A nanobody against a HigA family antidote protein

The target was an addiction module antidote protein of the HigA family, from an unclassified member of the Xanthomonadales, with this sequence: MATINKQRPPVHPGDILAEEFLLPMHMSQYRLAKECQMSPRHVNELVKRLRAVTAPTALALGKFFGVDPQWWMNLQSHYELELARRSTVVAKKVARVKPFANAA

The starting design was a nanobody (VHH), with this sequence: EVQLVESGGGLVQAGESLRLSCAASGSISNIIISGWYRQPPGKQREGVAAIVSSGNKFYAESVKGRFAISKANAKNTVYLQMNSLRPEDTAVYYCKVLVDIESYWGQGTQVTVSS

Co-folded model of the target and the binder:
């Protein structure tokens, strides 16, 4: 693998869905949509990082793949936090927040 | 971090079997999915089999019925039983595990099937 040192975008749940589930299983987005009672457009938007994983989606994906739905929600939360950490607007607002306590 | 050690590759004749192992060590919290990939000579890497935390298993169509993935959770080890091997199964086989949100790859083990 070439060693190109670029800051990687935060990992989206759609990246994990595509790269860790669909690709290795040779499963089409259309097949996944049918199995999970979602529209093909919904699946495509997840894979393209244009749609968040919501609780209903996490439940469907979790049941179909046999993975705890909470984990899908954790991926989404992690993505949102990482995206927010890279936001200068958010960083400026958070800089004004004082900790309640500063001892262990 | 997580380190993967693959074993079990080698040279076999068509119709024979091999069993690959992939042992994970290090800071292992929650293995979500483990899988085997292969890269045939001159071709792109492709998925072969996967097993998720619940034990559900998934296979590429080309190996379904011949290969079986399994895991031993107590040993953080995933296995690939490869039966009825064919020359077209010749490839470098890679283990991949997703621990929480990070993926880790093994260094690969060569499987060569002669006719």
């Amino acid at each position: 693998m070439a060693t190109i040192n670029k800051q990687r975008p935060p990992v989206h749940p759609g990246d994990i869905l595509a790269e860790e589930f669909l690709l290795p299983m040779h499963m089409s987005q259309y097949r996944l949509a049918k199995e999970c009672q979602m529209s093909p457009r919904h699946v495509n938007e997840l894979v393209k990082r244009l749609r968040a994983v919501t609780a209903p989606t996490a439940l469907a994906l979790g049941k179909f793949f046999g993975v705890d739905p909470q984990w899908w929600m954790n991926l989404q939360s992690h993505y949102e936090l990482e995206l927010a950490r890279r936001s200068t607007v958010v960083a400026k607002k958070v800089a004004r927040v004082k900790p309640f306590a500063n001892a262990a | 971090e997580v380190q993967l050690v693959e074993s079990g590759g080698g040279l076999v004749q068509a119709g024979e079997s091999l069993r690959l192992s992939c042992a994970a060590s290090g800071s292992i919290s929650n293995i979500i999915i483990s899988g085997w990939y292969r890269q045939p000579p001159g071709k792109q890497r492709e998925g072969v089999a996967a097993i998720v935390s619940s034990g559900n298993k998934f296979y590429a169509e080309s190996v379904k019925g011949r290969f079986a993935i399994s895991k031993a959770n107590a040993k953080n080890t995933v296995y690939l039983q490869m039966n009825s091997l064919r020359p077209e199964d010749t490839a470098v086989y890679y283990c991949k595990v997703l621990v929480d949100i990070e993926s880790y790859w093994g260094q690969g083990t060569q499987v060569t099937v002669s006719s």

The site was largely hydrophobic. The target's helices presented F21, P24, M25, W71, L75 and H78 along with the acidic E20, and a loop presented G66 and V67. The nanobody's CDR1 lay against F21, V67 and W71, its CDR2 met the loop and M25, and its CDR3 ran from E20 across W71 to H78. Residues are numbered sequentially along each chain, without an antibody numbering scheme.

All structures and binding effects described here were computed, and only experiments could confirm them. Each mutant was built on the running best and compared with it. A change written as L98→M always refers to the nanobody.

The first mutant combined Y59→Q in CDR2 with L98→M in CDR3. Y59 had only grazed the target's M25, while L98 had packed against its E20 and W71. The model estimated that the pair made little difference to binding, and the starting design remained the running best. Q59 made no lasting contact, and M98 kept the leucine's partners while also reaching the target's I16. Methionine, a flexible hydrophobic residue of similar size, seemed able to do the same job.

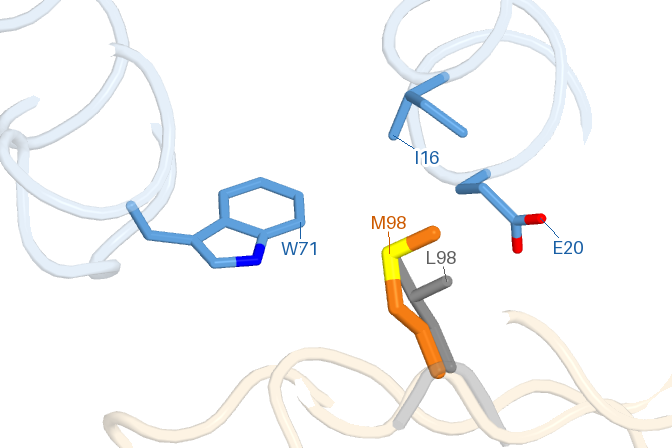
L98→M beside the target's I16, E20 and W71, with the old side chain in gray, the new one in orange and target residues in blue. In every panel, a dashed line is a polar contact in that particular model; only those that persist from model to model count as bonds in the text.

S53→G and S54→D altered neighboring positions in CDR2. S53 had brushed the target's G66 and V67, and S54 had packed on G66 and hydrogen bonded to its backbone through both main chain and side chain. Computed against the running best, binding was essentially flat, and the changes were set aside. D54 retained only the main-chain bond, while the nanobody's V52 traded the target's V67 for F21, M25 and F65. The side-chain bond of S54 was apparently dispensable, or else the repacking made up for it.

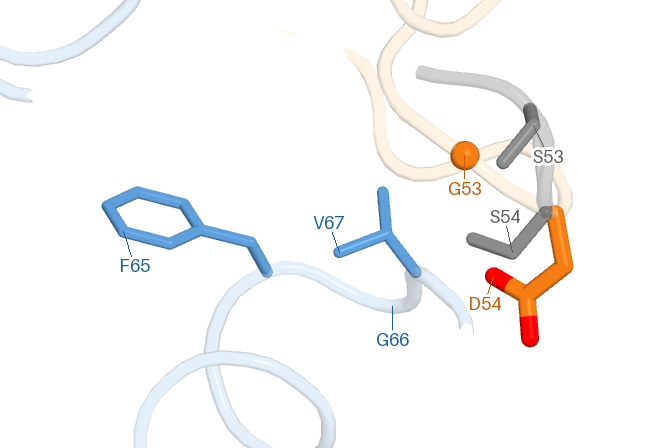
S53→G and S54→D with the target's F65, G66 and V67.

In the same loop, V52→S was paired with S54→G. V52 had rested on the target's G66 and V67, next to the hydrogen bonds from S54 to G66. This mutant showed improved predicted binding and became the running best. S52 hydrogen bonded to the target's backbone at F65 and G66, and G54 preserved the main-chain bond to G66. The nanobody's N56 also joined in, bonding to the backbone of F64 and packing on F65. Small residues probably let CDR2 settle against a stretch of exposed backbone that offered polar partners, although the credit could not be divided between the changes.

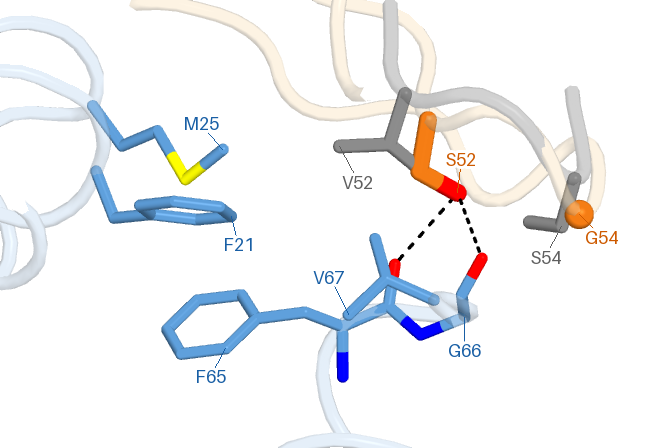
V52→S and S54→G with the target's F21, M25, F65, G66 and V67.

K96→P and S103→N changed the CDR3 residues that held the target's E20, the lysine by a salt bridge and the serine by a hydrogen bond. The mutant was expected to lose a great deal of affinity and was discarded. N103 still bonded to E20 and also packed against it, but P96 had no stable contact with the target. The likeliest cost was an acidic group left at the interface without its counter-charge. Proline may also have disturbed the strand leading into CDR3.

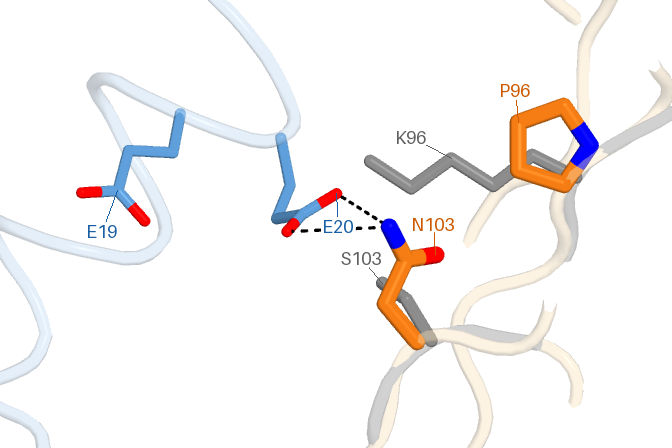
K96→P and S103→N with the target's E19 and E20.

F58→D was tested alone. In the running best, this CDR2 phenylalanine lay on the target's M25 and F65. The model estimated that the change diminished binding, so the phenylalanine stayed. D58 touched M25 but no longer F65, and the framework residue Y37 lost its contact with the target's P24. A short, charged side chain was presumably a poor substitute for a ring that could cover both a methionine and another aromatic residue.

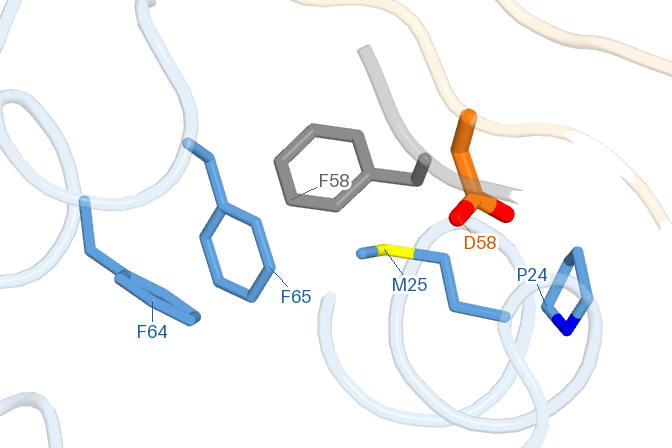
F58→D with the target's P24, M25, F64 and F65.

The next mutant carried I32→F in CDR1 and G54→L in CDR2. I32 had packed against the target's V67 and W71, and G54 had contributed only its main-chain bond to G66. The computed outcome was strongly negative for binding, and neither change was kept. F32 touched W71 but lost V67, whereas L54 kept the main-chain bond and added packing on G66 and V67. Enlarging both residues around V67 may have crowded a close fit, but the contacts alone did not explain so large a loss.

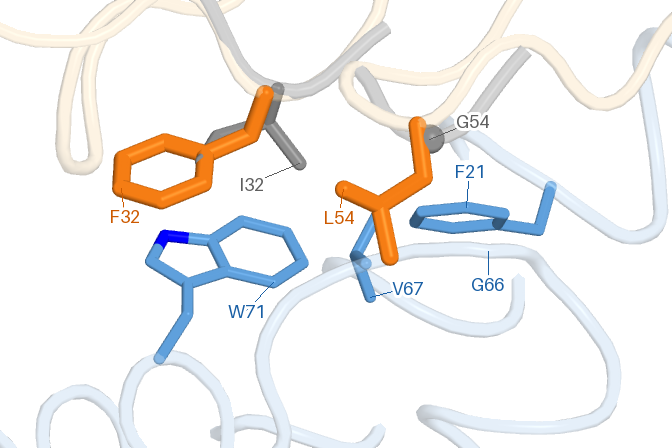
I32→F and G54→L with the target's F21, G66, V67 and W71.

I28→T and I33→L both fell in CDR1. I28 had made no persistent contact with the target, and I33 had packed on its F21. The mutant was predicted to bind better and took over as the running best. T28 remained clear of the interface, while L33 touched M25 as well as F21. Leucine branches farther from the backbone than isoleucine, which plausibly let it span more of this hydrophobic patch. An indirect contribution from T28 could not be excluded.

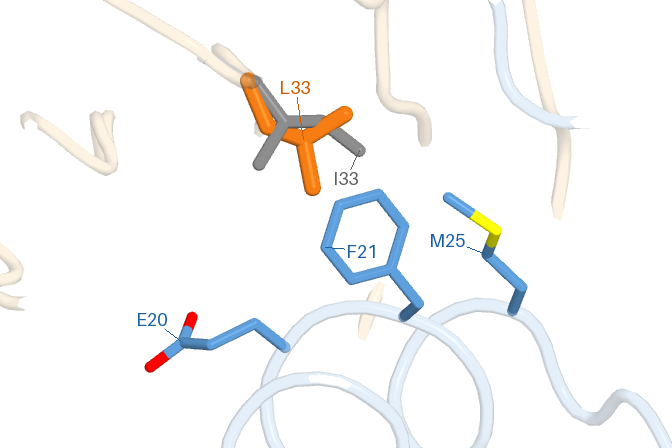
I33→L with the target's E20, F21 and M25.

S52→P replaced the CDR2 serine that hydrogen bonded to the target's backbone at F65 and G66. The mutant was expected to lose affinity, and the serine was retained. P52 packed on F65 without those bonds, and the nanobody's N56 lost its own packing on F65. New contacts from L33 to the target's E20 and from F58 to its M27 evidently did not compensate. Like the original valine, proline had no hydroxyl to offer, which supported the idea that this position suited a small hydrogen-bond donor.

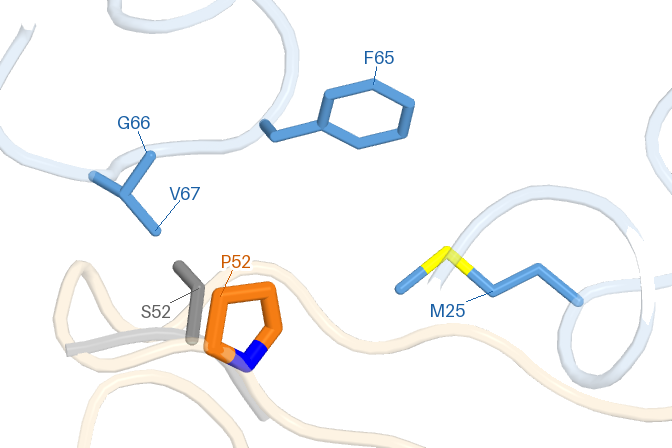
S52→P with the target's M25, F65, G66 and V67.

In CDR3, L98→E was combined with D100→W. L98 had lain against the target's E20 and W71, and D100 had bonded to W71 through its backbone. The model estimated a sharp fall in binding, and the mutant was dropped. E98 lost W71 and placed its negative charge close to that of E20. W100 spread over the target's W71, N74, L75 and H78, but the backbone bond was gone. Charge repulsion and the loss of the leucine's packing were likely causes, though the tryptophan may have shared the blame.

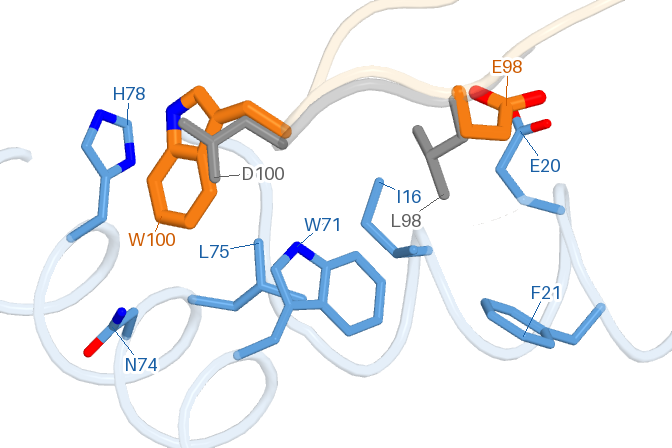
L98→E and D100→W with the target's I16, E20, F21, W71, N74, L75 and H78.

Another mutant joined F58→I to L98→W, replacing the ring on the target's M25 and F65 and the leucine on its E20 and W71. Computed binding was far weaker than that of the running best, which stood. The nanobody shifted on the target, with I58 now on F21 and M25, and W98 on I16 and W71. Its Y37 left P24 to bond with E20, and D100 and I101 reached the target's N74. Meanwhile L33 lost M25, and S103 lost its bond to E20. The tryptophan may have been too bulky for the leucine's place, although the missing ring at 58 could also have unsettled the pose.

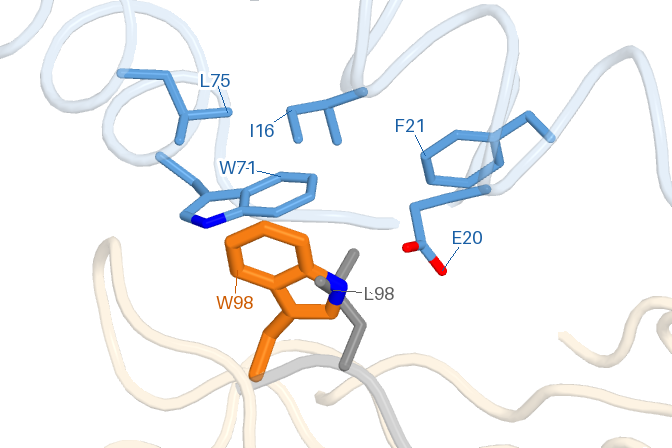
L98→W with the target's I16, E20, F21, W71 and L75.

L33→M and F58→G changed residues that shared the target's M25, with L33 also touching F21 and F58 also touching F65. The mutant showed reduced predicted binding and was not carried forward. M33 kept the leucine's partners, but G58 made only glancing contact with P24 and M25. Elsewhere, the nanobody's A50, A60 and I101 picked up the target's P24, H26 and H78, respectively. Removal of the ring was the more likely cause, in keeping with the result for aspartate at 58.

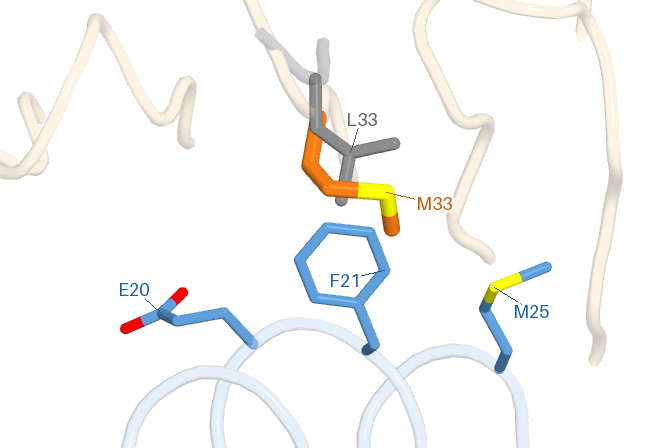
L33→M with the target's E20, F21 and M25.

I101→M was a single change in CDR3, where the isoleucine had been packing on the target's L75. It was expected to gain affinity, and the mutant became the running best. M101 held on to L75 and also reached the target's V11 and H78. The longer, unbranched side chain probably bridged the space between the helix carrying L75 and H78 and the loop carrying V11, burying more nonpolar surface.

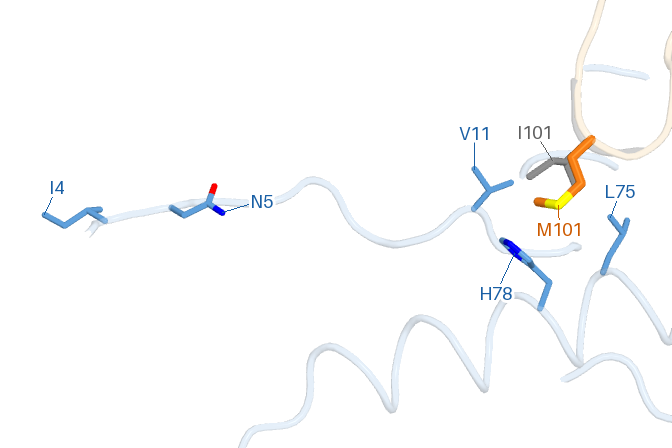
I101→M with the target's I4, N5, V11, L75 and H78.

F58→L was then paired with L98→T. As before, F58 had covered the target's M25 and F65, and L98 its E20 and W71. The model estimated that binding was greatly diminished, and both changes were rejected. L58 kept the ring's partners, but T98 lost W71 and scarcely reached E20. In addition, L33 lost the target's M25, and the nanobody's K64 came near the like charge of the target's R31. Threonine seemed too short and polar to fill the leucine's place, though its effect was not isolated.

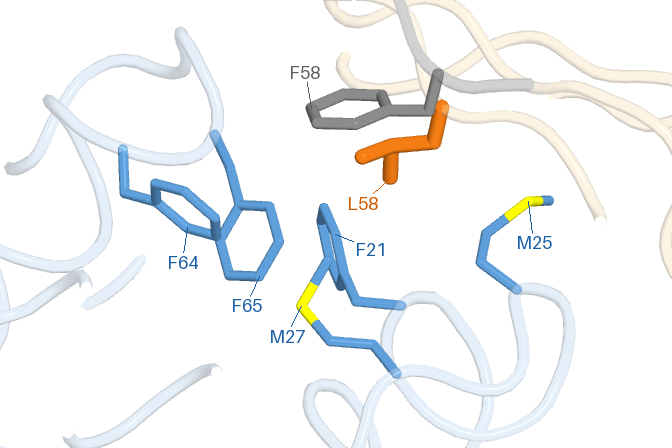
F58→L with the target's F21, M25, M27, F64 and F65.

D100→N removed a charge from the CDR3 residue whose backbone bonded to the target's W71. The computed effect on binding was about neutral, and the running best kept its aspartate. N100 made the same bond. Because that interaction used the main chain, a side chain of similar shape could apparently serve with or without a charge.

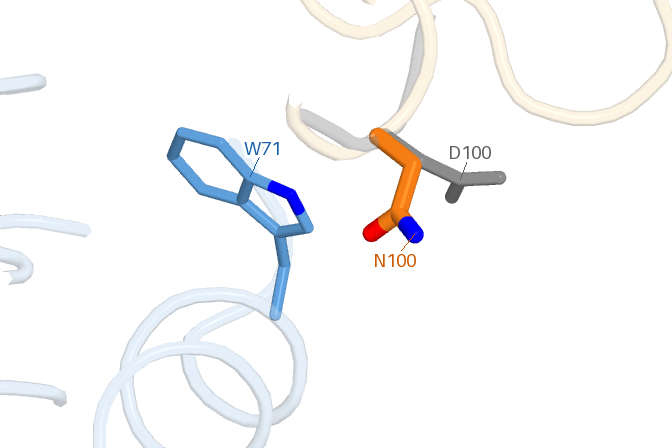
D100→N with the target's W71.

K96→N and S103→Y returned to the salt bridge and hydrogen bond that held the target's E20. The mutant showed much weaker predicted binding and was discarded. Y103 bonded to E20 and packed against it, while N96 barely reached it. As in the proline mutant, a hydrogen bond from position 103 survived and the salt bridge did not. This pointed to the lysine's charge and length as the important features, although position 96 was never changed alone.

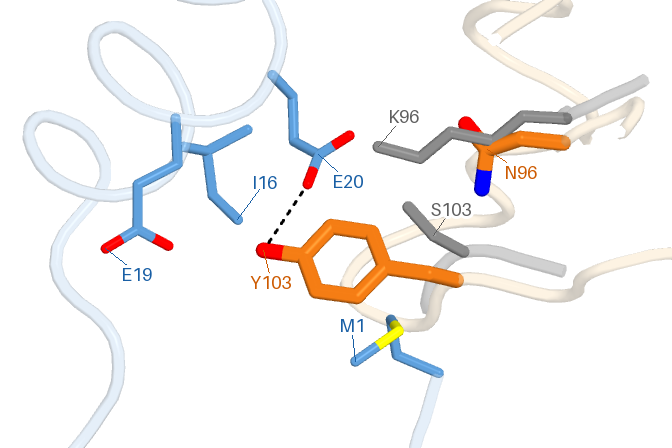
K96→N and S103→Y with the target's M1, I16, E19 and E20.

K57→T in CDR2 was tested together with D100→N. K57 had no consistent contact with the target, and D100 had its backbone bond to W71. The mutant was expected to keep roughly the affinity of the running best and did not replace it. T57 stayed out of the interface, and N100 again preserved the bond. Since D100→N had been neutral alone, the lysine at 57 appeared to matter little.

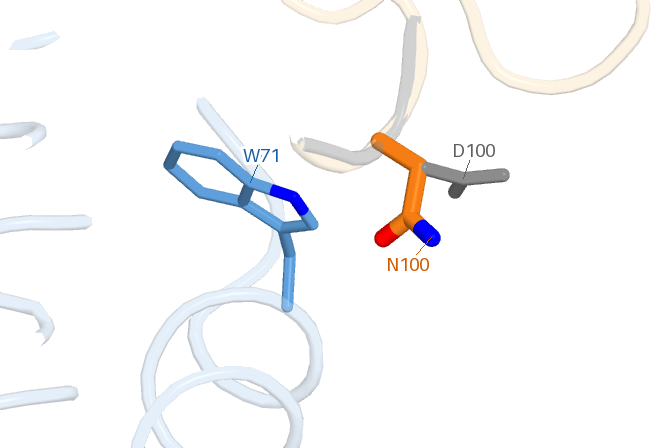
D100→N with the target's W71.

S29→D introduced a negative charge at a CDR1 position that had not engaged the target. The model estimated that binding was largely unchanged, and the serine stayed. D29 found no partner either, and its charge probably remained in solvent.

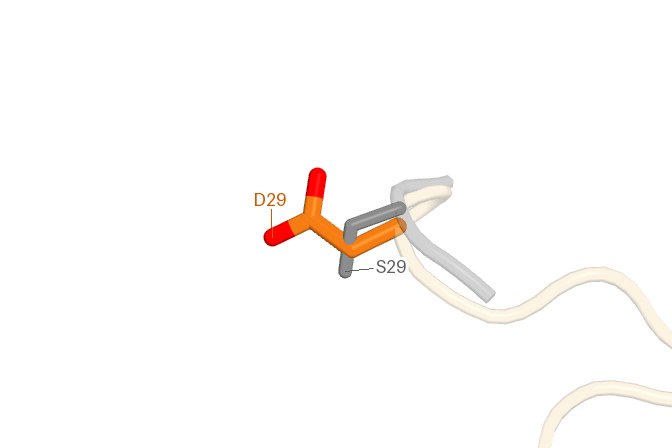
S29→D, with no target residue close enough to be drawn.

F58→L was also combined with L98→P, again altering the residues that packed on the target's M25 and F65 and on its E20 and W71. Computed binding fell far below that of the running best, and the mutant was dropped. No reliable bound arrangement emerged, so new contacts could not be assigned. Proline may have distorted CDR3 as well as removing the leucine's packing, but the change at 58 could have contributed.

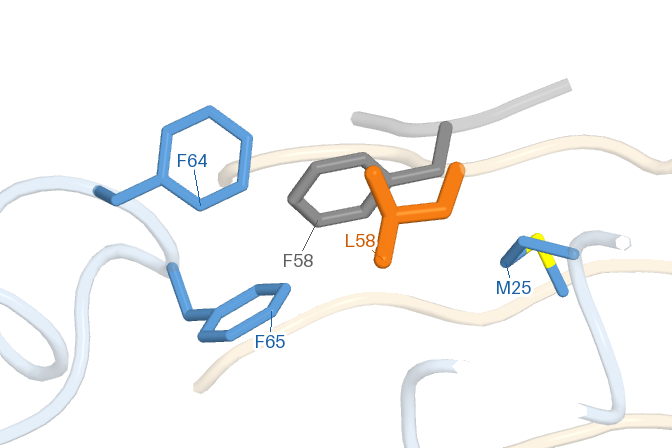
F58→L with the target's M25, F64 and F65.

The best design overall carried I28→T, I33→L, V52→S, S54→G and I101→M. It was predicted to bind far better than the starting design, with a confidently modelled interface, and had this sequence: EVQLVESGGGLVQAGESLRLSCAASGSTSNIILSGWYRQPPGKQREGVAAISSGGNKFYAESVKGRFAISKANAKNTVYLQMNSLRPEDTAVYYCKVLVDMESYWGQGTQVTVSS

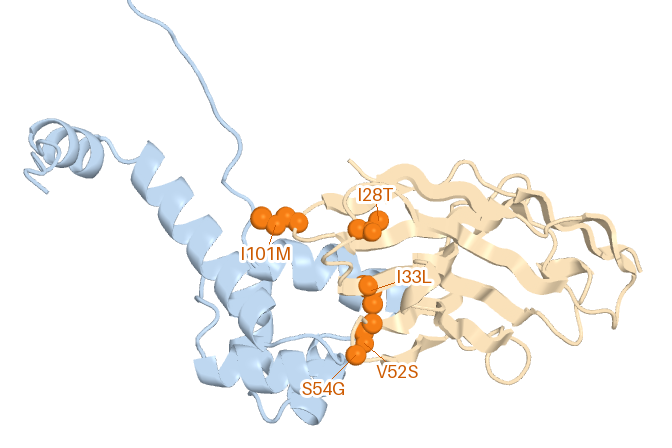
The final complex, with the target in pale blue, the nanobody in pale orange and the side chains that differ from the start as orange spheres.

The predictions favored a binder that covered this target's hydrophobic surface with closely fitted side chains. These were isoleucine at 32 on V67 and W71, leucine at 33 on F21 and M25, phenylalanine at 58 on M25 and F65, and a long, flexible methionine at 101 on V11, L75 and H78. Position 98, against E20 and W71, suited a medium-sized hydrophobic residue such as leucine or methionine. The favored polar contacts were a salt bridge from K96 to the target's E20, supported by S103, and a backbone bond from position 100 to W71. In CDR2, the small S52 and G54, together with N56, matched the target's exposed backbone from F64 to G66.

The same predictions argued against giving up the lysine at 96 or the ring at 58, and against proline at 52, added bulk at 32 and 54 together, or an acidic, short, rigid or very large residue at 98. Most of these warnings came from paired changes, so they were firmer for the combinations than for any single residue.